# A helical minibinder against a beta-barrel outer membrane protein

The starting design was an 85-residue minibinder that laid two helices across its target, a gammaproteobacterial outer membrane protein with a beta-barrel domain.

Target sequence: MKLKTTALLLAFVLSTSAIANDTYFGINYLATDVDFGFVSVNPSAIETKYGGFVGNNVAIEGRAGFGLTDDSVNGVDVEVDSILGIYAVYNFQPKGNFNPYALIGYTRGELSTSSSFGSESESENDVSFGFGADFSISDSSAFNIEWIQYIDKSGGEVTGFSAGMVWKF

Starting design: DDDDEDDEGDSEAAKILKKFRRQLKRHLKMLDKEYEKRMKELEEEAKEDGGEAKEDMALLRRMYLFFRKQLVAIIEFVEEIIAAQ

Modelled complex:
């Protein structure tokens, strides 16, 4: 029963990825570091990505992330509401079993804070950069790790470390 | 899609983003189509194997809504960036 259900879901996801050759889909667990200068917090999120190659080494990639766990400092809870972004990804070895890459792009991040006195949300946009690697598991799947600086503004810096899976089509 | 064709004055970045938007929108259409197809298959199966197929239908619906929400959010963000060009 659980195996049949898992196979059904995998077949559904793979069927929807038939958009074209040289595209990919990924899901990562994202551990963020939100640094306000005097303190920092580490809320977590799930991040999905959709990408397509526009050349041999370069992909364009869209991401959407949402919070999983908050983190607290001095009675203030901080949660990732959303992370949205568009990135250009340079893949050093796009067909290799080990593929390090670098990326640049633009991110919109939304955070919420809450305490006994109420809650607030903040939205920031910034140019982003990062590095990562794919480790092939099969011809069409890879394990991924990545570090990225999403936002660096005078009021705070948002970075992330993530790990997950990428499926190629 | 006429609206997705490159305009004469577009930068290279805008051309790439508009092509990516078309790609994402095609993916969204395929996601919707495959959801309907799979749901119909499960509905037929449920007529014979009710309980198990209904659990599969509920799970498929949750996955579809999750992936659809994320894909739409990315498409809308791409459209915002294009419009700011």

The binder's Leu31, Tyr35, Leu60 and Tyr64 gathered around Phe12 on a target helix. Its Phe20, Ile74 and Phe77 lay against the target's strands, where its Glu80 formed a salt bridge with target Arg108. None of these binders was made or tested; all structures and outcomes were computed.

## Leu17Phe, Met63Leu and Phe77Ala

Should these mutations be adopted, the prediction ran, the target would be held more weakly. In the binder's second helix, Phe77 had covered target Leu84, Gly85, Ile86, Tyr106 and Arg108; alanine reached only Ile86. Binder residue 63 also let go of target Leu9. These losses apparently outweighed the new Phe17's packing against target Ile60 and Ile86.

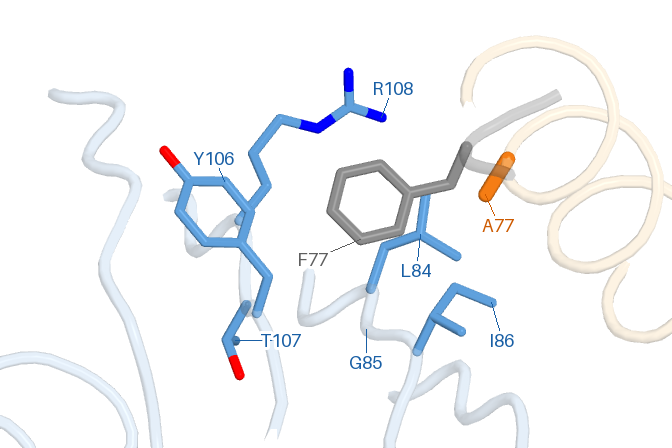
Phe77Ala beside target Leu84 to Ile86 and Tyr106 to Arg108, with the old side chain gray, the new one orange and target residues blue. Each close-up shows one of several predicted models, with close polar atoms joined by dashes; only those that persist from model to model count as bonds in the text.

## Met63Leu, Ile74His and Phe77Asp

Were the binder to take on this set, the expected result would be a large loss of binding. The variant could not be placed reliably. In the parent, Ile74 had rested on target Tyr50, Gly62, Arg63 and Ala64, one helical turn from its own Phe77. Burying polar or charged groups there was plausibly costly.

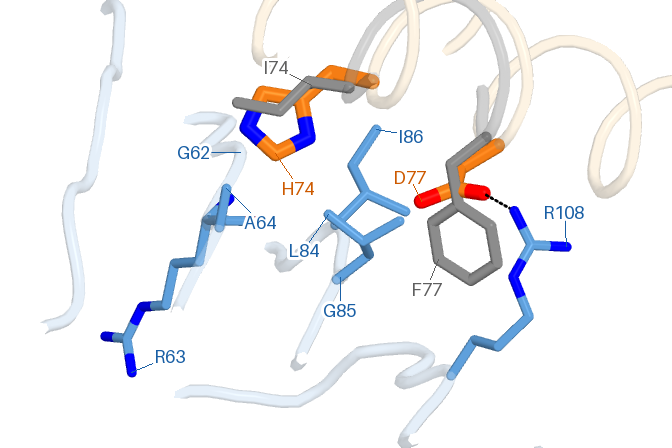
Ile74His and Phe77Asp with target Gly62 to Ala64, Leu84 to Ile86 and Arg108.

## His27Gln and Met30Gln

Relative to the parent, this first-helix pair seemed in the model to favor complex formation, and both were carried forward. His27 had touched target Thr16, Ser17 and Tyr50, hydrogen bonding to the Thr16 backbone; glutamine met target Ile19 instead. Binder Gln30 settled on target Thr16 and Ile19, whereas methionine had only grazed Ser15.

Elsewhere, binder Gln23 gained a hydrogen bond to the target's Gly51 backbone, and binder Gln70 one to target Thr48. Flexible, neutral amides may have suited this partly polar stretch, though neither mutation was tried alone.

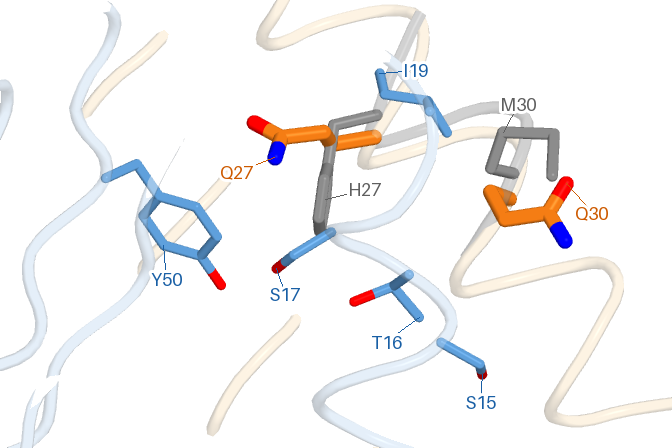
His27Gln and Met30Gln with target Ser15, Thr16, Ser17, Ile19 and Tyr50.

## Ile74Leu and Glu80Ala

What these mutations did to predicted binding was leave it about as it was, so the parent stayed. Leucine kept most of isoleucine's contacts, missing target Ala64, while alanine gave up the salt bridge to target Arg108. The bridge looked dispensable here, although new hydrogen bonds from binder Gln27 and Gln30 may have compensated.

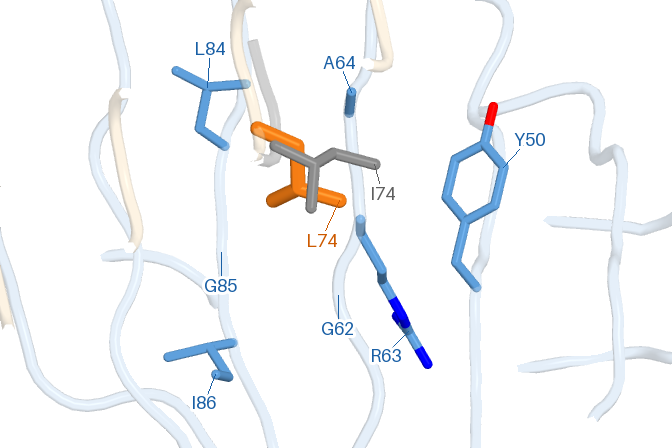
Ile74Leu with target Tyr50, Gly62 to Ala64 and Leu84 to Ile86.

## Ile16Ala and Phe77Leu

Per the model, this pair probably impaired recognition of the target. Binder Ala16 still reached target Ile60 and added Val54. Leucine at binder position 77 retained much of the ring's footprint but not target Arg108, and the hydrogen bond to target Gly51 disappeared. A branched side chain may have covered the sheet less well than a flat ring.

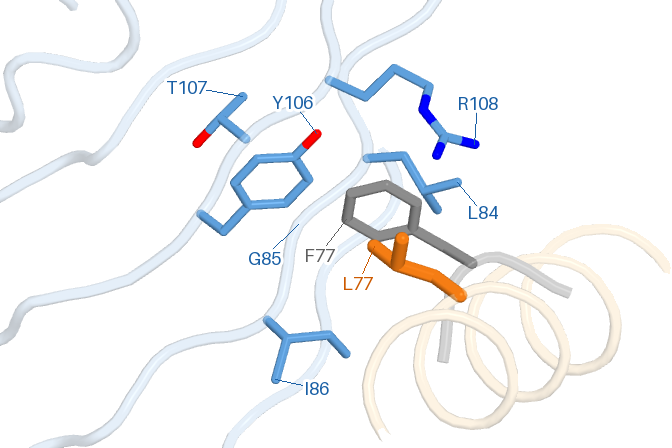
Phe77Leu with target Leu84 to Ile86 and Tyr106 to Arg108.

## Tyr35Phe and Ile74His

Should the binder adopt these, its predicted hold would be far weaker. No dependable arrangement of the complex emerged. Binder residue 35, previously against target Phe12, lost just a hydroxyl, whereas residue 74 traded a hydrocarbon for a polar ring. Histidine was the likelier cause, having also featured in the earlier steep decline.

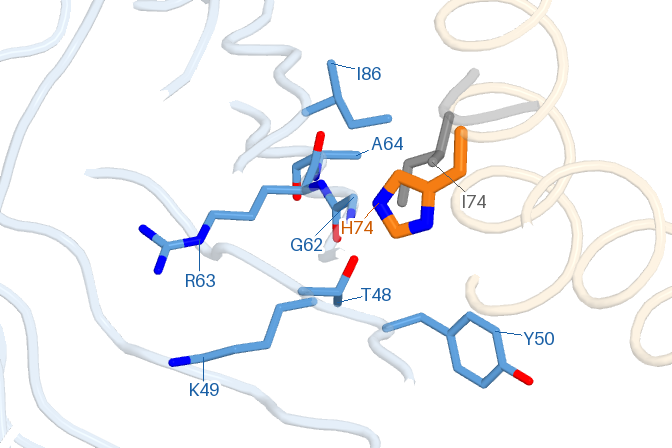
Ile74His with target Thr48 to Tyr50, Gly62 to Ala64 and Ile86.

## Ile16Phe, Arg38Leu and Glu80Asp

Were these mutations introduced, the computed result would be a severe loss of binding. Yet binder Phe16 lay against target Val54 and Ile60, residue 38 still skimmed target Leu8, and aspartate preserved the salt bridge. The first helix lost packing against target Tyr50 and its hydrogen bond to target Gly51, but the contacts did not explain so large a drop.

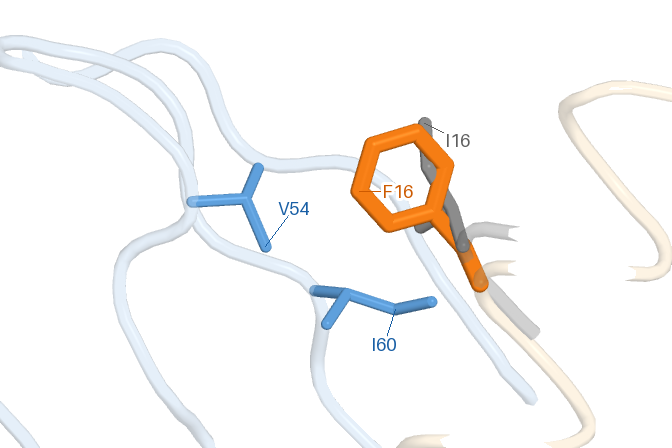
Ile16Phe with target Val54 and Ile60.

## Leu60Ile, Phe77Met and Glu80Ser

Compared with the parent, this variant was predicted to strongly disfavor complex formation. Its position on the target was uncertain. The parent's Leu60 had touched target Leu9 and Phe12, while its Phe77 and Glu80 engaged the strands, so both regions may have been disturbed at once.

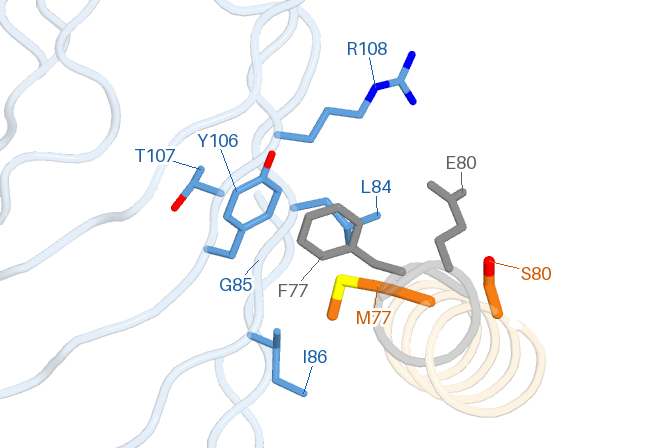
Phe77Met and Glu80Ser with target Leu84 to Ile86 and Tyr106 to Arg108.

## Arg38Trp and Phe77Tyr

What this pair did to modelled binding was weaken it. Tryptophan spread over target Leu8, Ala11 and Phe12, where arginine had hardly made contact. Tyrosine, however, lost target Ile86 and Tyr106. Perhaps its hydroxyl, needing water or a bonding partner, displaced the ring. Extra contact on the target helix did not make a better design.

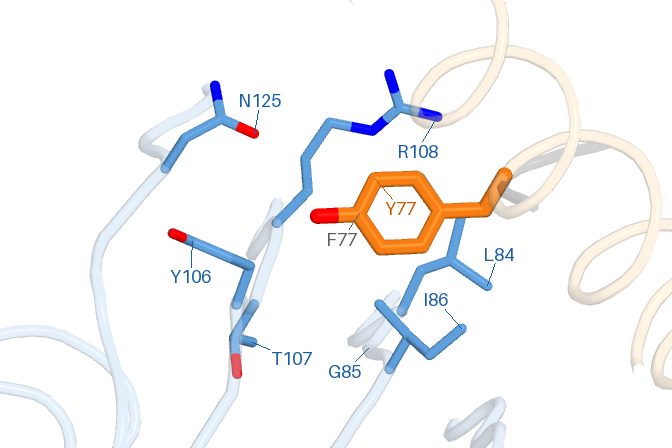
Phe77Tyr with target Leu84 to Ile86, Tyr106 to Arg108 and Asn125.

## Leu59Glu and Val78Leu

According to the model, these second-helix mutations probably enhanced recognition, and the variant became the parent. Binder residue 59 moved from target Leu9 to Thr5, a more polar neighbor for glutamate. Binder Leu78 stayed on target Ile86, where its longer side chain may have fitted more snugly. Binder Glu45 also gained a salt bridge to target Lys4, and binder Ile81 reached target Tyr106. Either mutation could have supplied the benefit.

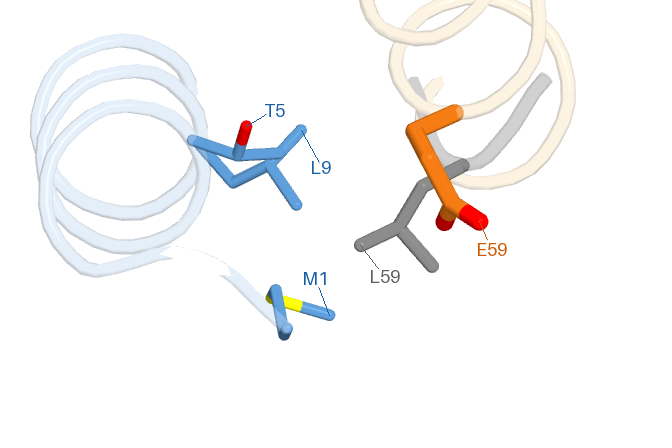
Leu59Glu with target Met1, Thr5 and Leu9.

## Glu59Tyr and Lys69Arg

Should these be adopted, the target would be held about equally tightly, by prediction, and so the parent was retained. Tyrosine left target Thr5 without finding a lasting partner, arginine loosened lysine's contact with target Phe66, and the bridge to target Lys4 vanished. These contacts seemingly contributed little.

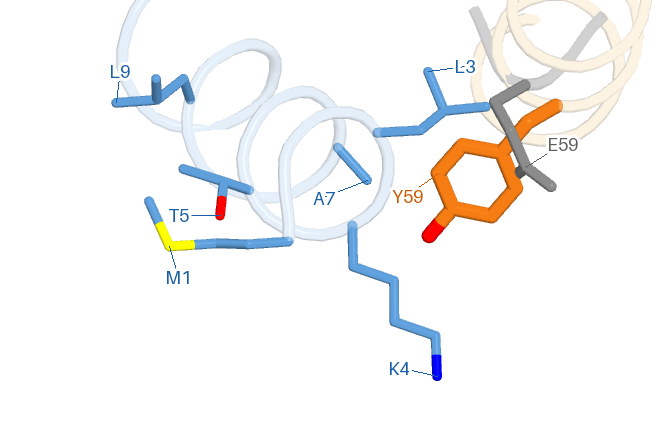
Glu59Tyr with target Met1, Leu3, Lys4, Thr5, Ala7 and Leu9.

## Leu24Lys and Phe77Asn

Were the binder to acquire this pair, a major loss of binding would be expected. The model found no convincing placement. The parent's Leu24 had leaned on target Tyr50, and its Phe77 had spanned target Leu84 to Ile86 and Tyr106 to Arg108. Both mutations put water-loving groups where nonpolar packing had been, a likely source of the damage.

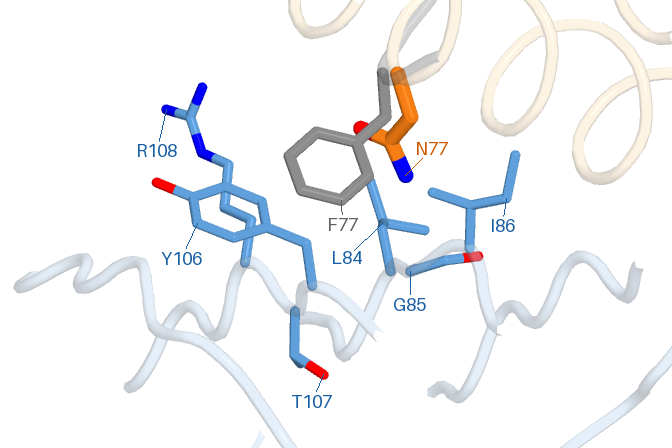
Phe77Asn with target Leu84 to Ile86 and Tyr106 to Arg108.

## Asp56Ala, Phe67Leu and Gln70Ser

Relative to the parent, these mutations appeared to favor the modelled complex, and all were kept. Each shrank a second-helix side chain. Alanine gave up a hydrogen bond to target Thr5. Leucine kept target Phe25 but released Val13, Ile27 and Thr48. Serine still touched target Thr48, without glutamine's hydrogen bond or its reach to target Ala64 and Phe66.

The binder's own Phe66 now met target Thr48. Smaller residues may have let the helix seat more comfortably, though the contacts alone did not account for the gain.

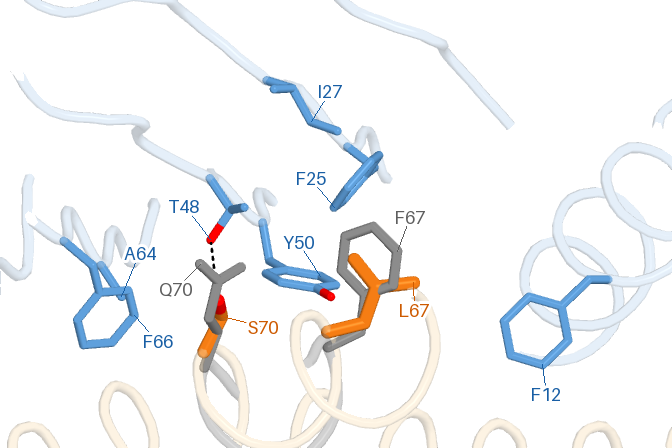
Phe67Leu and Gln70Ser with target Phe12, Phe25, Ile27, Thr48, Tyr50, Ala64 and Phe66.

## Glu59Ile, Leu78Val and Glu80Ala

What this set did to computed binding was weaken it. Binder residue 59 returned from target Thr5 to Leu9, valine scarcely reached target Ile86, and the bridge to target Arg108 was gone. Binder Phe77 also lost target Ile86, and binder Ile81 lost target Tyr106. Since Glu80Ala and a change at position 59 had been tolerated in other combinations, suspicion fell on the shorter valine.

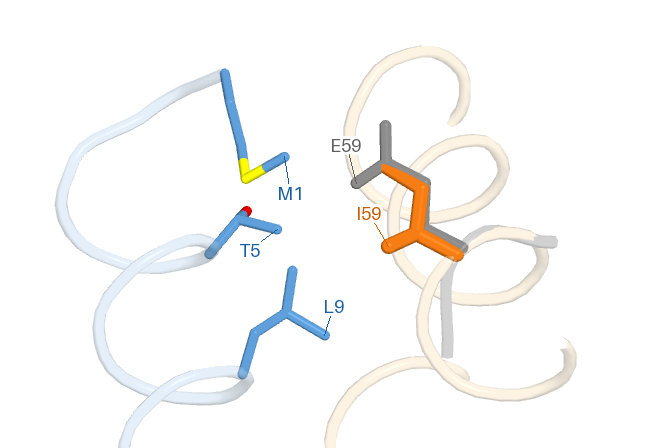
Glu59Ile with target Met1, Thr5 and Leu9.

## Ser70Met and Leu71Ala

Per the model, this pair probably impaired recognition severely. Binder residue 70 shifted from target Thr48 to Ala64. Alanine could not maintain leucine's contact with target Tyr50, and binder Ile74 lost that tyrosine too. Added bulk beside a new gap may have unseated the helix.

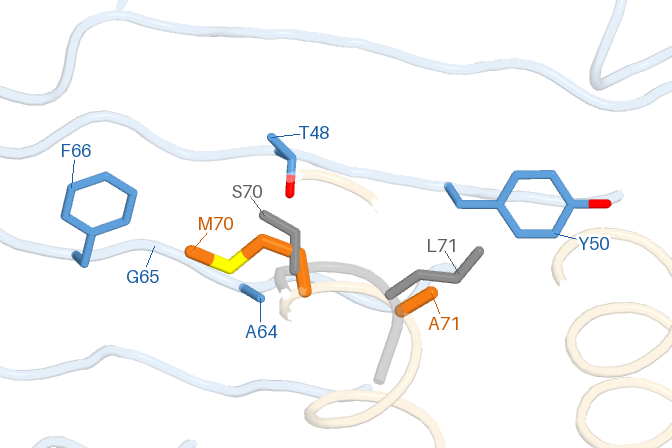
Ser70Met and Leu71Ala with target Thr48, Tyr50 and Ala64 to Phe66.

## The final design

The best design carried His27Gln, Met30Gln, Asp56Ala, Leu59Glu, Phe67Leu, Gln70Ser and Val78Leu. It was predicted to bind far better than the start, with a confidently modelled interface.

Final sequence: DDDDEDDEGDSEAAKILKKFRRQLKRQLKQLDKEYEKRMKELEEEAKEDGGEAKEAMAELRRMYLFLRKSLVAIIEFLEEIIAAQ

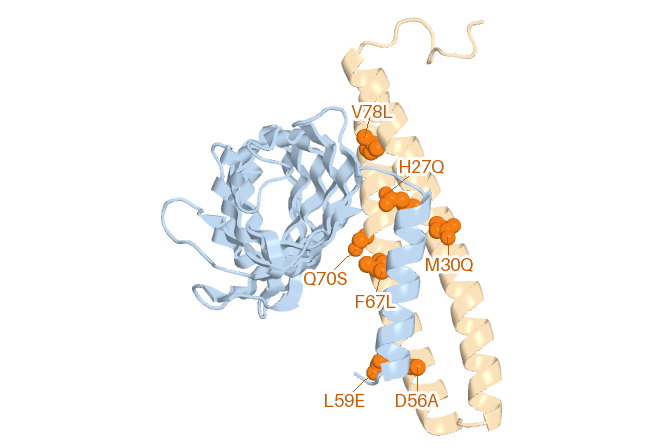
The final complex, with the target pale blue, the binder pale orange and side chains that differ from the start as orange spheres.

## What this target wanted

The predictions favored a hydrophobic binder face against the strands: phenylalanine at 77 over target Gly85 and its neighbors, isoleucine or leucine at 74 over target Gly62, leucine at 78 on target Ile86, and leucines at 24 and 71 on target Tyr50. Glycines lack side chains and plausibly left room for this packing. Binder Phe20 on the strands, and binder Leu31 and Tyr64 around target Phe12, remained in contact but were never varied.

The predictions also favored binder glutamines at 27 and 30, and the smaller Ala56, Leu67 and Ser70 as a group, while positions 59, 69 and 80 looked more forgiving. Because mutations always came together, each preference remained an inference. The changes to avoid were replacing binder Phe77, even with tyrosine, putting polar groups at 24 or 74, shortening 71 or 78, and combining Ile16Phe with Arg38Leu and Glu80Asp.